The target is the Up-regulated in Daf-2 domain-containing protein from Caenorhabditis brenneri.

Target sequence: MSDQPYQKAPSDLFVNERKAKVSLMNGSNILFMARVCYQYTGQTPQFSKFMVIAPGEWVTAFDPITYWTGVGTSGQIQWKIQGIRLEESHSDNDLTIKYNGKAYTHGGLMQTNGGAWMTHNLWAGDEGRWIELTLGQPNGRISSPVIGSEDWPFTDA

Starting minibinder sequence: DEALKRFLAKLDEKKGIKVVDKDAISDDISFFKLSDGSKLIYDSTLKTVFIFKTSGKVLVYEL

Modelled complex:
Amino acid sequence: MSDQPYQKAPSDLFVNERKAKVSLMNGSNILFMARVCYQYTGQTPQFSKFMVIAPGEWVTAFDPITYWTGVGTSGQIQWKIQGIRLEESHSDNDLTIKYNGKAYTHGGLMQTNGGAWMTHNLWAGDEGRWIELTLGQPNGRISSPVIGSEDWPFTDA
Amino acid sequence: DEALKRFLAKLDEKKGIKVVDKDAISDDISFFKLSDGSKLIYDSTLKTVFIFKTSGKVLVYEL
């Protein structure tokens, strides 16, 4: 018989404010100017700054995000990845962007899930850890320590 | 967008750099061609300007 069965309710029976870190990685083979959008139910959406991310590089999108867990919580955690393709141009002209010694043309906006928010909830075990988002073609991905990975289409808007 | 208008007016006034052309990337993201050859991307959600200089340098301004 455990020594604890009728003690004060565990903290997971109450609302717990938690924080985590969010990264964005460019899993494609082209340069992206991209960001993460984050929303916990009832809170103002947060948008990271657009960041120029080379293939295979990752950046910090948020440090931190805030979310809540516990029996009394009903919030959902929703995400988007938005990106502008920067495609290398063989011509340097008055329509191209120069970056790191190369010329690029900008594409239109790409977004996960057709621009709709995608839900991926976080748990107590995610606290203080990295939530890893990856943009790629044809999918964006979110990976979190507790529940793992989920893919959504990443397409032109 | 009042913040962007003030920024562009300052750019003209202080540097003599004018907008030559513009394009909408999305409802919240605009692209501008500047008279010095630079390209400007504006994020209206965060009021943030990115200027890609012809040198390859990127300047970021929070309005």

Every structure and binding outcome here comes from computation, not measurement.

The binder's Ser26, in strand 1, rests against the target's Leu109. Does S26T make for a better or a worse predicted binder?

A worse one, so the starting design remains the baseline. The mutant cannot be placed on the target with confidence. Threonine keeps the hydroxyl but adds a methyl group, which may be awkward to fit here.

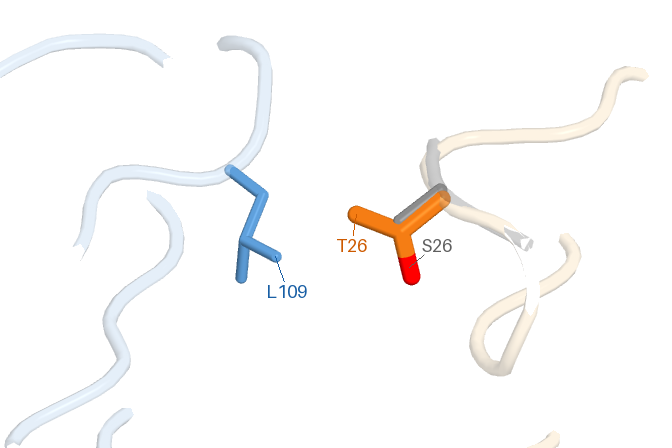
S26T overlaid on the baseline pose near Leu109, with the old side chain gray, the new one orange and target residues blue. These views use one predicted model apiece and draw its polar contacts as dashes; the discussion ignores those that don't recur across predictions.

Suppose S26D replaces that same serine beside the target's Leu109. Would predicted binding be poorer?

Yes, poorer, and the mutation is dropped. Again no reliable binding arrangement emerges. A charged carboxylate probably makes a poor neighbor for a hydrophobic leucine.

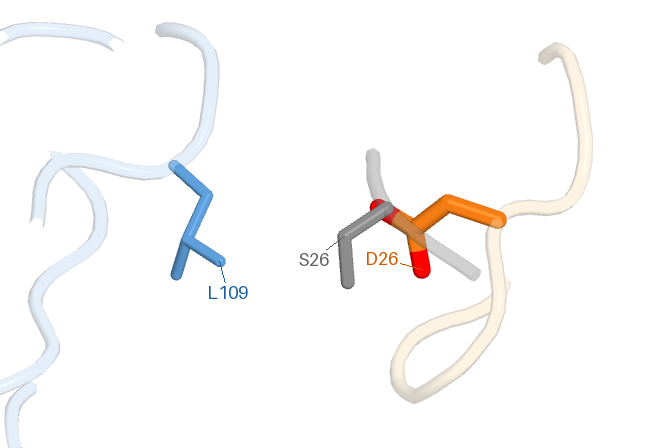
S26D overlaid on the baseline pose, beside the target's Leu109.

In strand 4, the binder's Phe52 lies against the target's Met33, Val52 and Ile97. How does F52L alter predicted recognition?

Recognition worsens, so phenylalanine stays. The mutant's position on the target is uncertain. Leucine is also hydrophobic, but it may be too small to cover the patch that the flat ring spans.

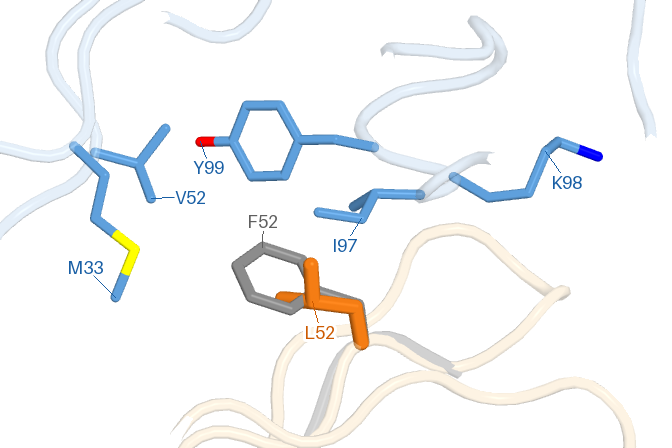
F52L overlaid on the baseline pose, with the target's Met33, Val52, Ile97, Lys98 and Tyr99.

The binder's Gly56, in strand 5, only grazes the target's Lys98, Tyr99 and Asn100. What is the predicted consequence of G56R for binding?

Decline. No dependable model of the complex results, and glycine is retained. Arginine could crowd the site or repel Lys98, and the binder's backbone may need glycine's flexibility.

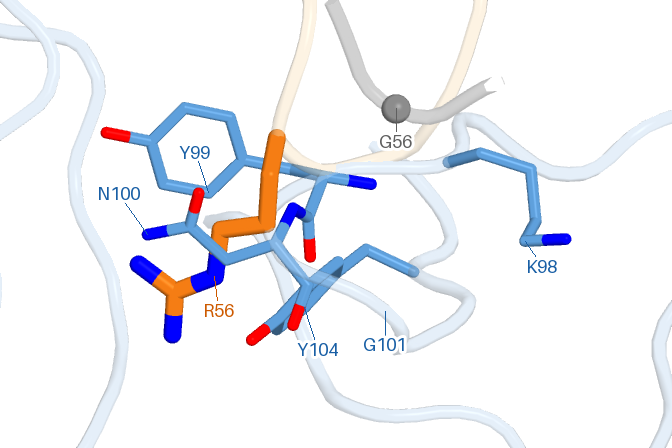
G56R overlaid on the baseline pose, near the target's Lys98, Tyr99, Asn100, Gly101 and Tyr104.

Lys53, in the binder's strand 4, makes only glancing contact with the target's Lys98. Is predicted binding worse or better with K53L?

Worse, with no trustworthy placement on the target, so the baseline stands. So faint a contact does not explain the result. Leucine may simply be less suited to this spot on the binder's own surface.

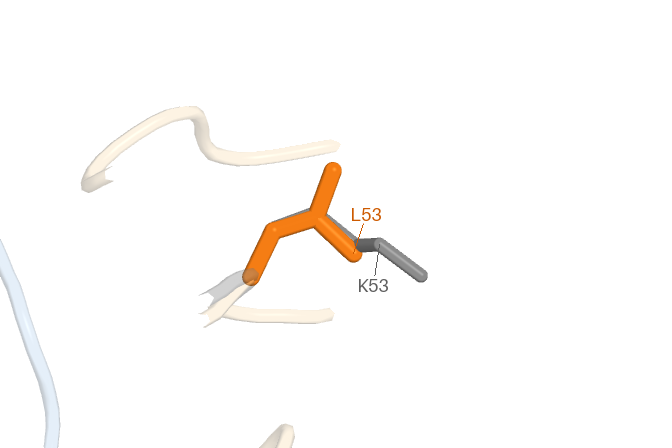
K53L overlaid on the baseline pose, with no target residue close enough to be drawn.

The binder's Phe50, in strand 4, nestles against the target's Met33 and the target's own Phe50. Does F50Y turn this into a better or a worse predicted binder?

A far better one, and this mutant becomes the baseline. Tyr50 keeps both contacts and adds a hydrogen bond to the backbone of the target's Phe50. Elsewhere, the binder's Ile29 reaches the target's Leu109, and the binder's Lys39 gains a hydrogen bond to the backbone of the target's Asp94. The new hydroxyl probably anchors the ring without sacrificing hydrophobic packing, helping the wider interface settle.

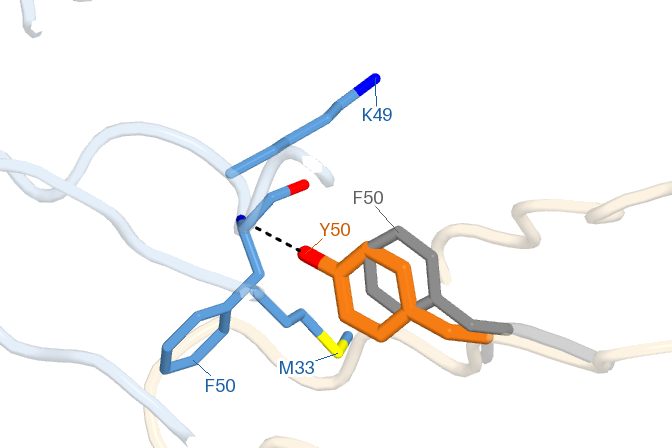
F50Y with the target's Met33, Lys49 and Phe50.

Suppose S26P is added to the F50Y baseline, where the binder's Ser26 still touches the target's Leu109. Would the mutant be expected to bind more poorly?

Yes, far more poorly, and it is set aside. Its binding mode is left unresolved. Proline removes both the hydroxyl and the backbone amide hydrogen, and its rigid ring may distort strand 1.

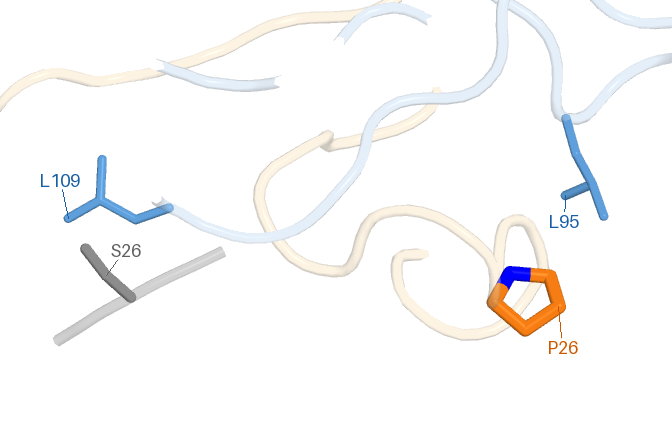
S26P overlaid on the baseline pose, near the target's Leu95 and Leu109.

With Tyr50 now in the binder, how does S26T, at the serine next to the target's Leu109, alter predicted recognition?

Recognition worsens, and serine is kept. Thr26 still touches Leu109, but the binder's Ile29 loses its contact with that leucine. Together with the aspartate and proline mutants, this suggests a site that suits a small, uncharged, unbranched residue.

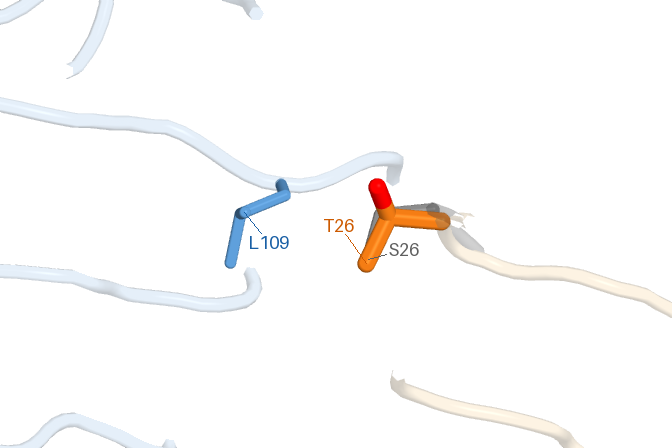
S26T on the F50Y baseline, beside the target's Leu109.

The binder's Lys39, in strand 3, hydrogen-bonds to the backbone of the target's Asp94 and Thr96. It also lies along the target's Leu95, Thr96 and Ile97, close to the like charge of Lys98. What verdict describes the predicted effect of K39H on binding?

Decline. His39 still touches Thr96 and Ile97 but loses the Leu95 contact and the backbone hydrogen bonds, while the binder's Asp23 gains a hydrogen bond to the target's His106. The lost bonds need not be the cause, since a rigid ring may just fit badly where a flexible chain lay. Lysine stays.

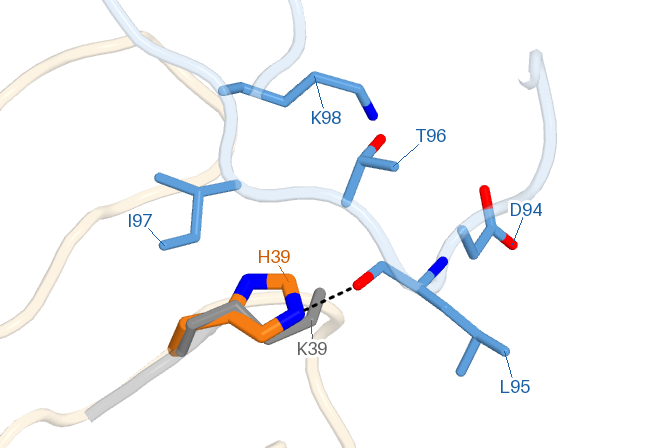
K39H with the target's Asp94, Leu95, Thr96, Ile97 and Lys98.

Leu46, in a binder loop, leans on the target's Phe47 and Lys49. Is binding expected to be worse or better with L46E?

Far worse, so the mutation goes no further. The complex can no longer be modelled confidently. Although glutamate might in principle pair with Lys49, this position probably needs a nonpolar surface against the phenylalanine ring and the hydrocarbon part of the lysine.

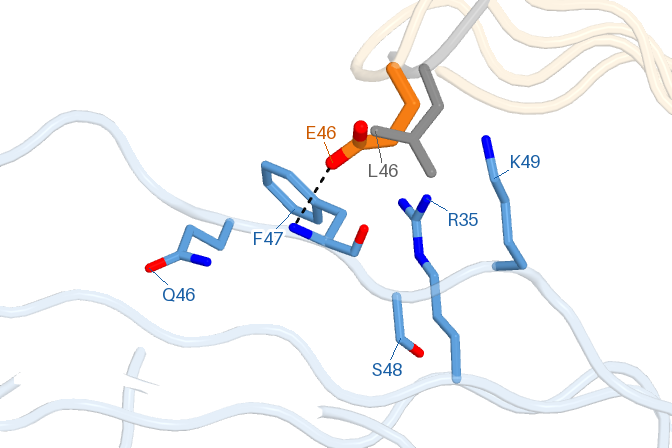
L46E with the target's Arg35, Gln46, Phe47, Ser48 and Lys49.

The binder's Asp21, in strand 1, has no persistent contact with the target. Does D21Y yield a better or a worse predicted binder?

A better one, making D21Y+F50Y the baseline. Tyr21 settles against the target's Leu95, and the binder's Phe31 and Lys33 now touch that leucine too. The aromatic ring probably extends the hydrophobic interface, helping enclose a side chain that the short, charged aspartate did not engage.

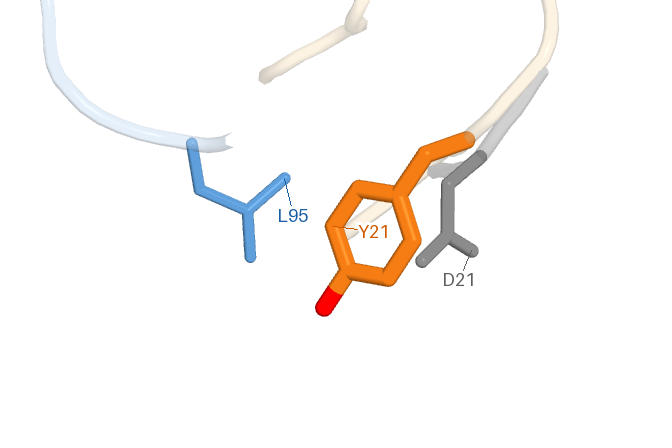
D21Y beside the target's Leu95.

Suppose F52R replaces the binder's ring that covers the target's Met33, Val52 and Ile97. Would predicted binding suffer?

Yes, severely, and the baseline is unchanged. No convincing bound arrangement is found. Arginine would bring a charge into a hydrophobic patch. Since leucine is also unfavorable here, both nonpolar character and the ring's size or shape seem to matter.

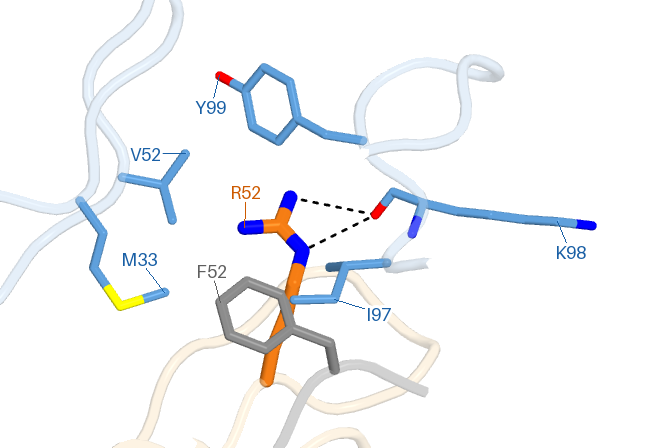
F52R overlaid on the baseline pose, with the target's Met33, Val52, Ile97, Lys98 and Tyr99.

Thr45, in a binder loop, touches the target's Phe47. How does T45I alter predicted recognition?

Recognition is essentially unchanged, and the mutation is not adopted. Ile45 meets the same ring and finds no further partner. Both residues branch near the backbone and may offer Phe47 a similar surface, leaving little to gain from extra hydrophobicity.

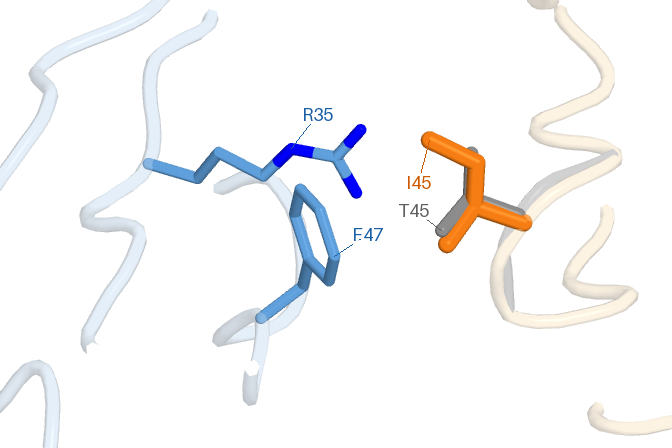
T45I with the target's Arg35 and Phe47.

In strand 2, the binder's Phe31 sits against the target's Leu95, Ile97 and His106. What is the expected binding consequence of F31Y?

Negligible. Tyr31 keeps the Ile97 and His106 contacts, but trades packing against Leu95 for a hydrogen bond to that residue's backbone. The gain and loss may cancel, whereas the same substitution at binder position 50 preserves its packing. Phe31 stays in the baseline.

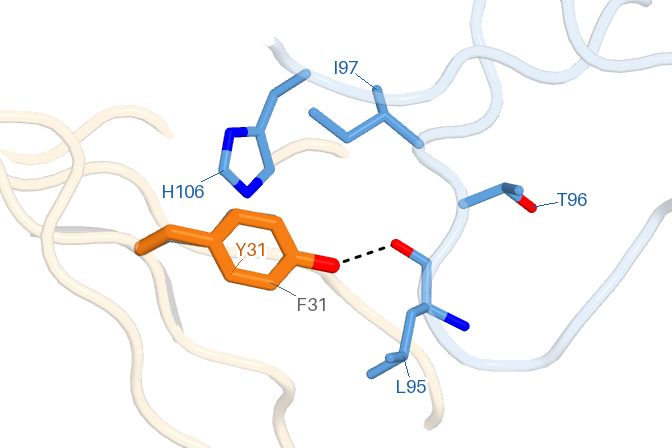
F31Y with the target's Leu95, Thr96, Ile97 and His106.

The binder's Lys39 runs along the target's Leu95, Thr96 and Ile97, bonding to the backbone of Asp94 and Thr96 near the positive Lys98. Is predicted binding worse or better with K39A?

Neither; it is about the same, and lysine is retained. Ala39 touches only Ile97, and its neighbors adjust. The binder's Tyr21 reaches the target's Asp94, and the binder's Asp23 hydrogen-bonds to the target's His106. The binder's Lys33 gives up its salt bridge to Asp94 and its Leu95 contact, but bonds to the backbone of the target's Asn93.

These shifts, and relief from repulsion by Lys98, may offset the losses. Lysine's hydrogen bonds therefore appear dispensable, which points to shape as the likelier problem with histidine.

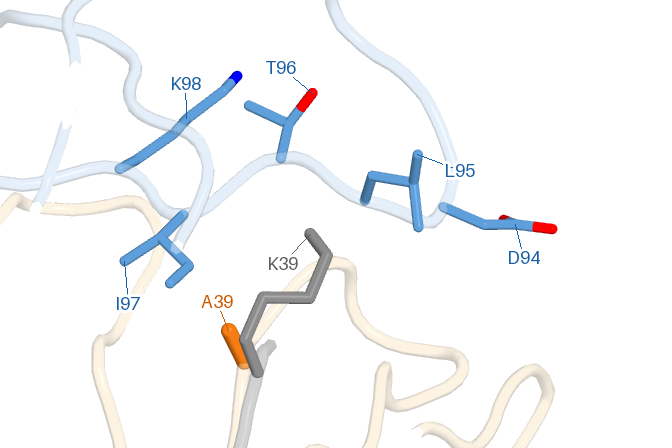
K39A with the target's Asp94, Leu95, Thr96, Ile97 and Lys98.

Val60, in the binder's strand 5, just brushes the target's Lys49. Does V60T give a better or a worse predicted binder?

Neither; it stays comparable and is not carried forward. Thr60 makes the same marginal contact. The two side chains are similar in shape, and this position is probably too peripheral for a hydroxyl to matter.

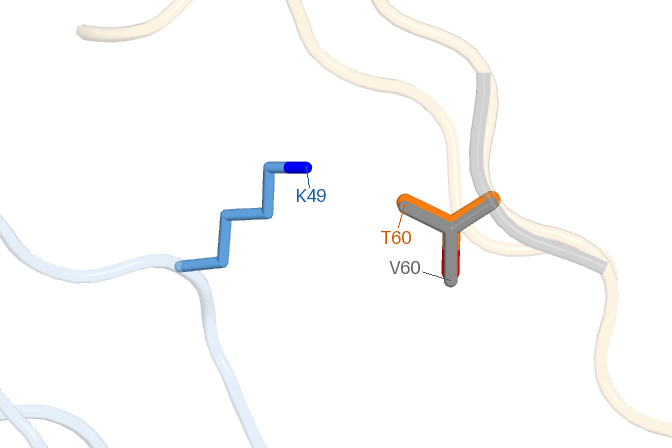
V60T near the target's Lys49.

Also in strand 5, the binder's Glu62 lies against the target's Lys49 and forms a salt bridge with it. Suppose E62D were present: would predicted binding be poorer?

No, about as good as before, so the baseline holds. The shorter Asp62 loses the packing but keeps the salt bridge, suggesting that charge matters more than length here.

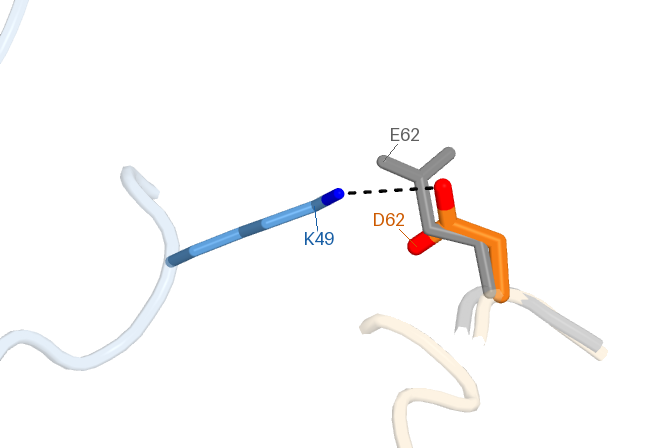
E62D with the target's Lys49.

Which design comes out best overall?

It is D21Y+F50Y, which has a confidently modelled interface and is predicted to bind far better than the starting design.

Final sequence: DEALKRFLAKLDEKKGIKVVYKDAISDDISFFKLSDGSKLIYDSTLKTVYIFKTSGKVLVYEL

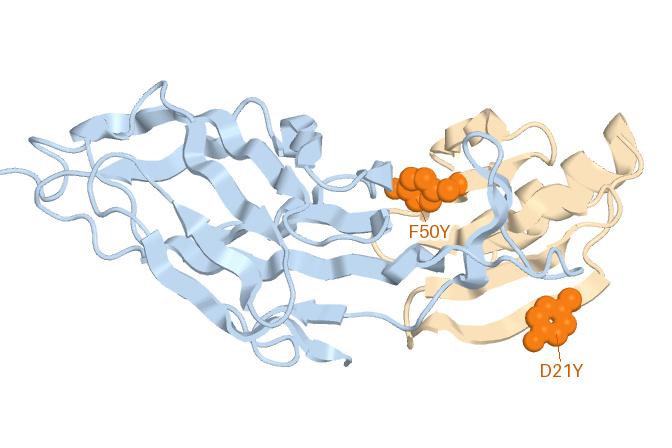
The whole final complex, with the target pale blue, the binder pale orange and the side chains that differ from the start as orange spheres.

What does this target want from a binder?

The predictions favor strands that present aromatic side chains to its hydrophobic surface. At binder position 50, tyrosine is preferred, covering the target's Met33 and Phe50 while bonding to the backbone. Position 52 favors phenylalanine over the target's Met33, Val52 and Ile97. Tyrosine at 21 adds contact with the target's Leu95, and either phenylalanine or tyrosine serves at 31.

Around these rings, the predictions favor serine at 26 beside the target's Leu109, leucine at 46 against its Phe47 and Lys49, and the original Lys53 and Gly56. Either acidic residue at 62 can pair with the target's Lys49. Position 39 accepts lysine or alanine, and 45 and 60 tolerate the changes tried. The binder's Ile25, Ile29, Ile41 and Val58 add nonpolar contacts, and its Lys33 and Asp43 pair with the target's Asp94 and Arg35, though none of these is tested by mutation.

The predictions argue against putting charges on hydrophobic contacts, as with aspartate at 26, glutamate at 46 or arginine at 52. They also disfavor shrinking Phe52 to leucine, placing threonine or proline at 26, and putting histidine at 39.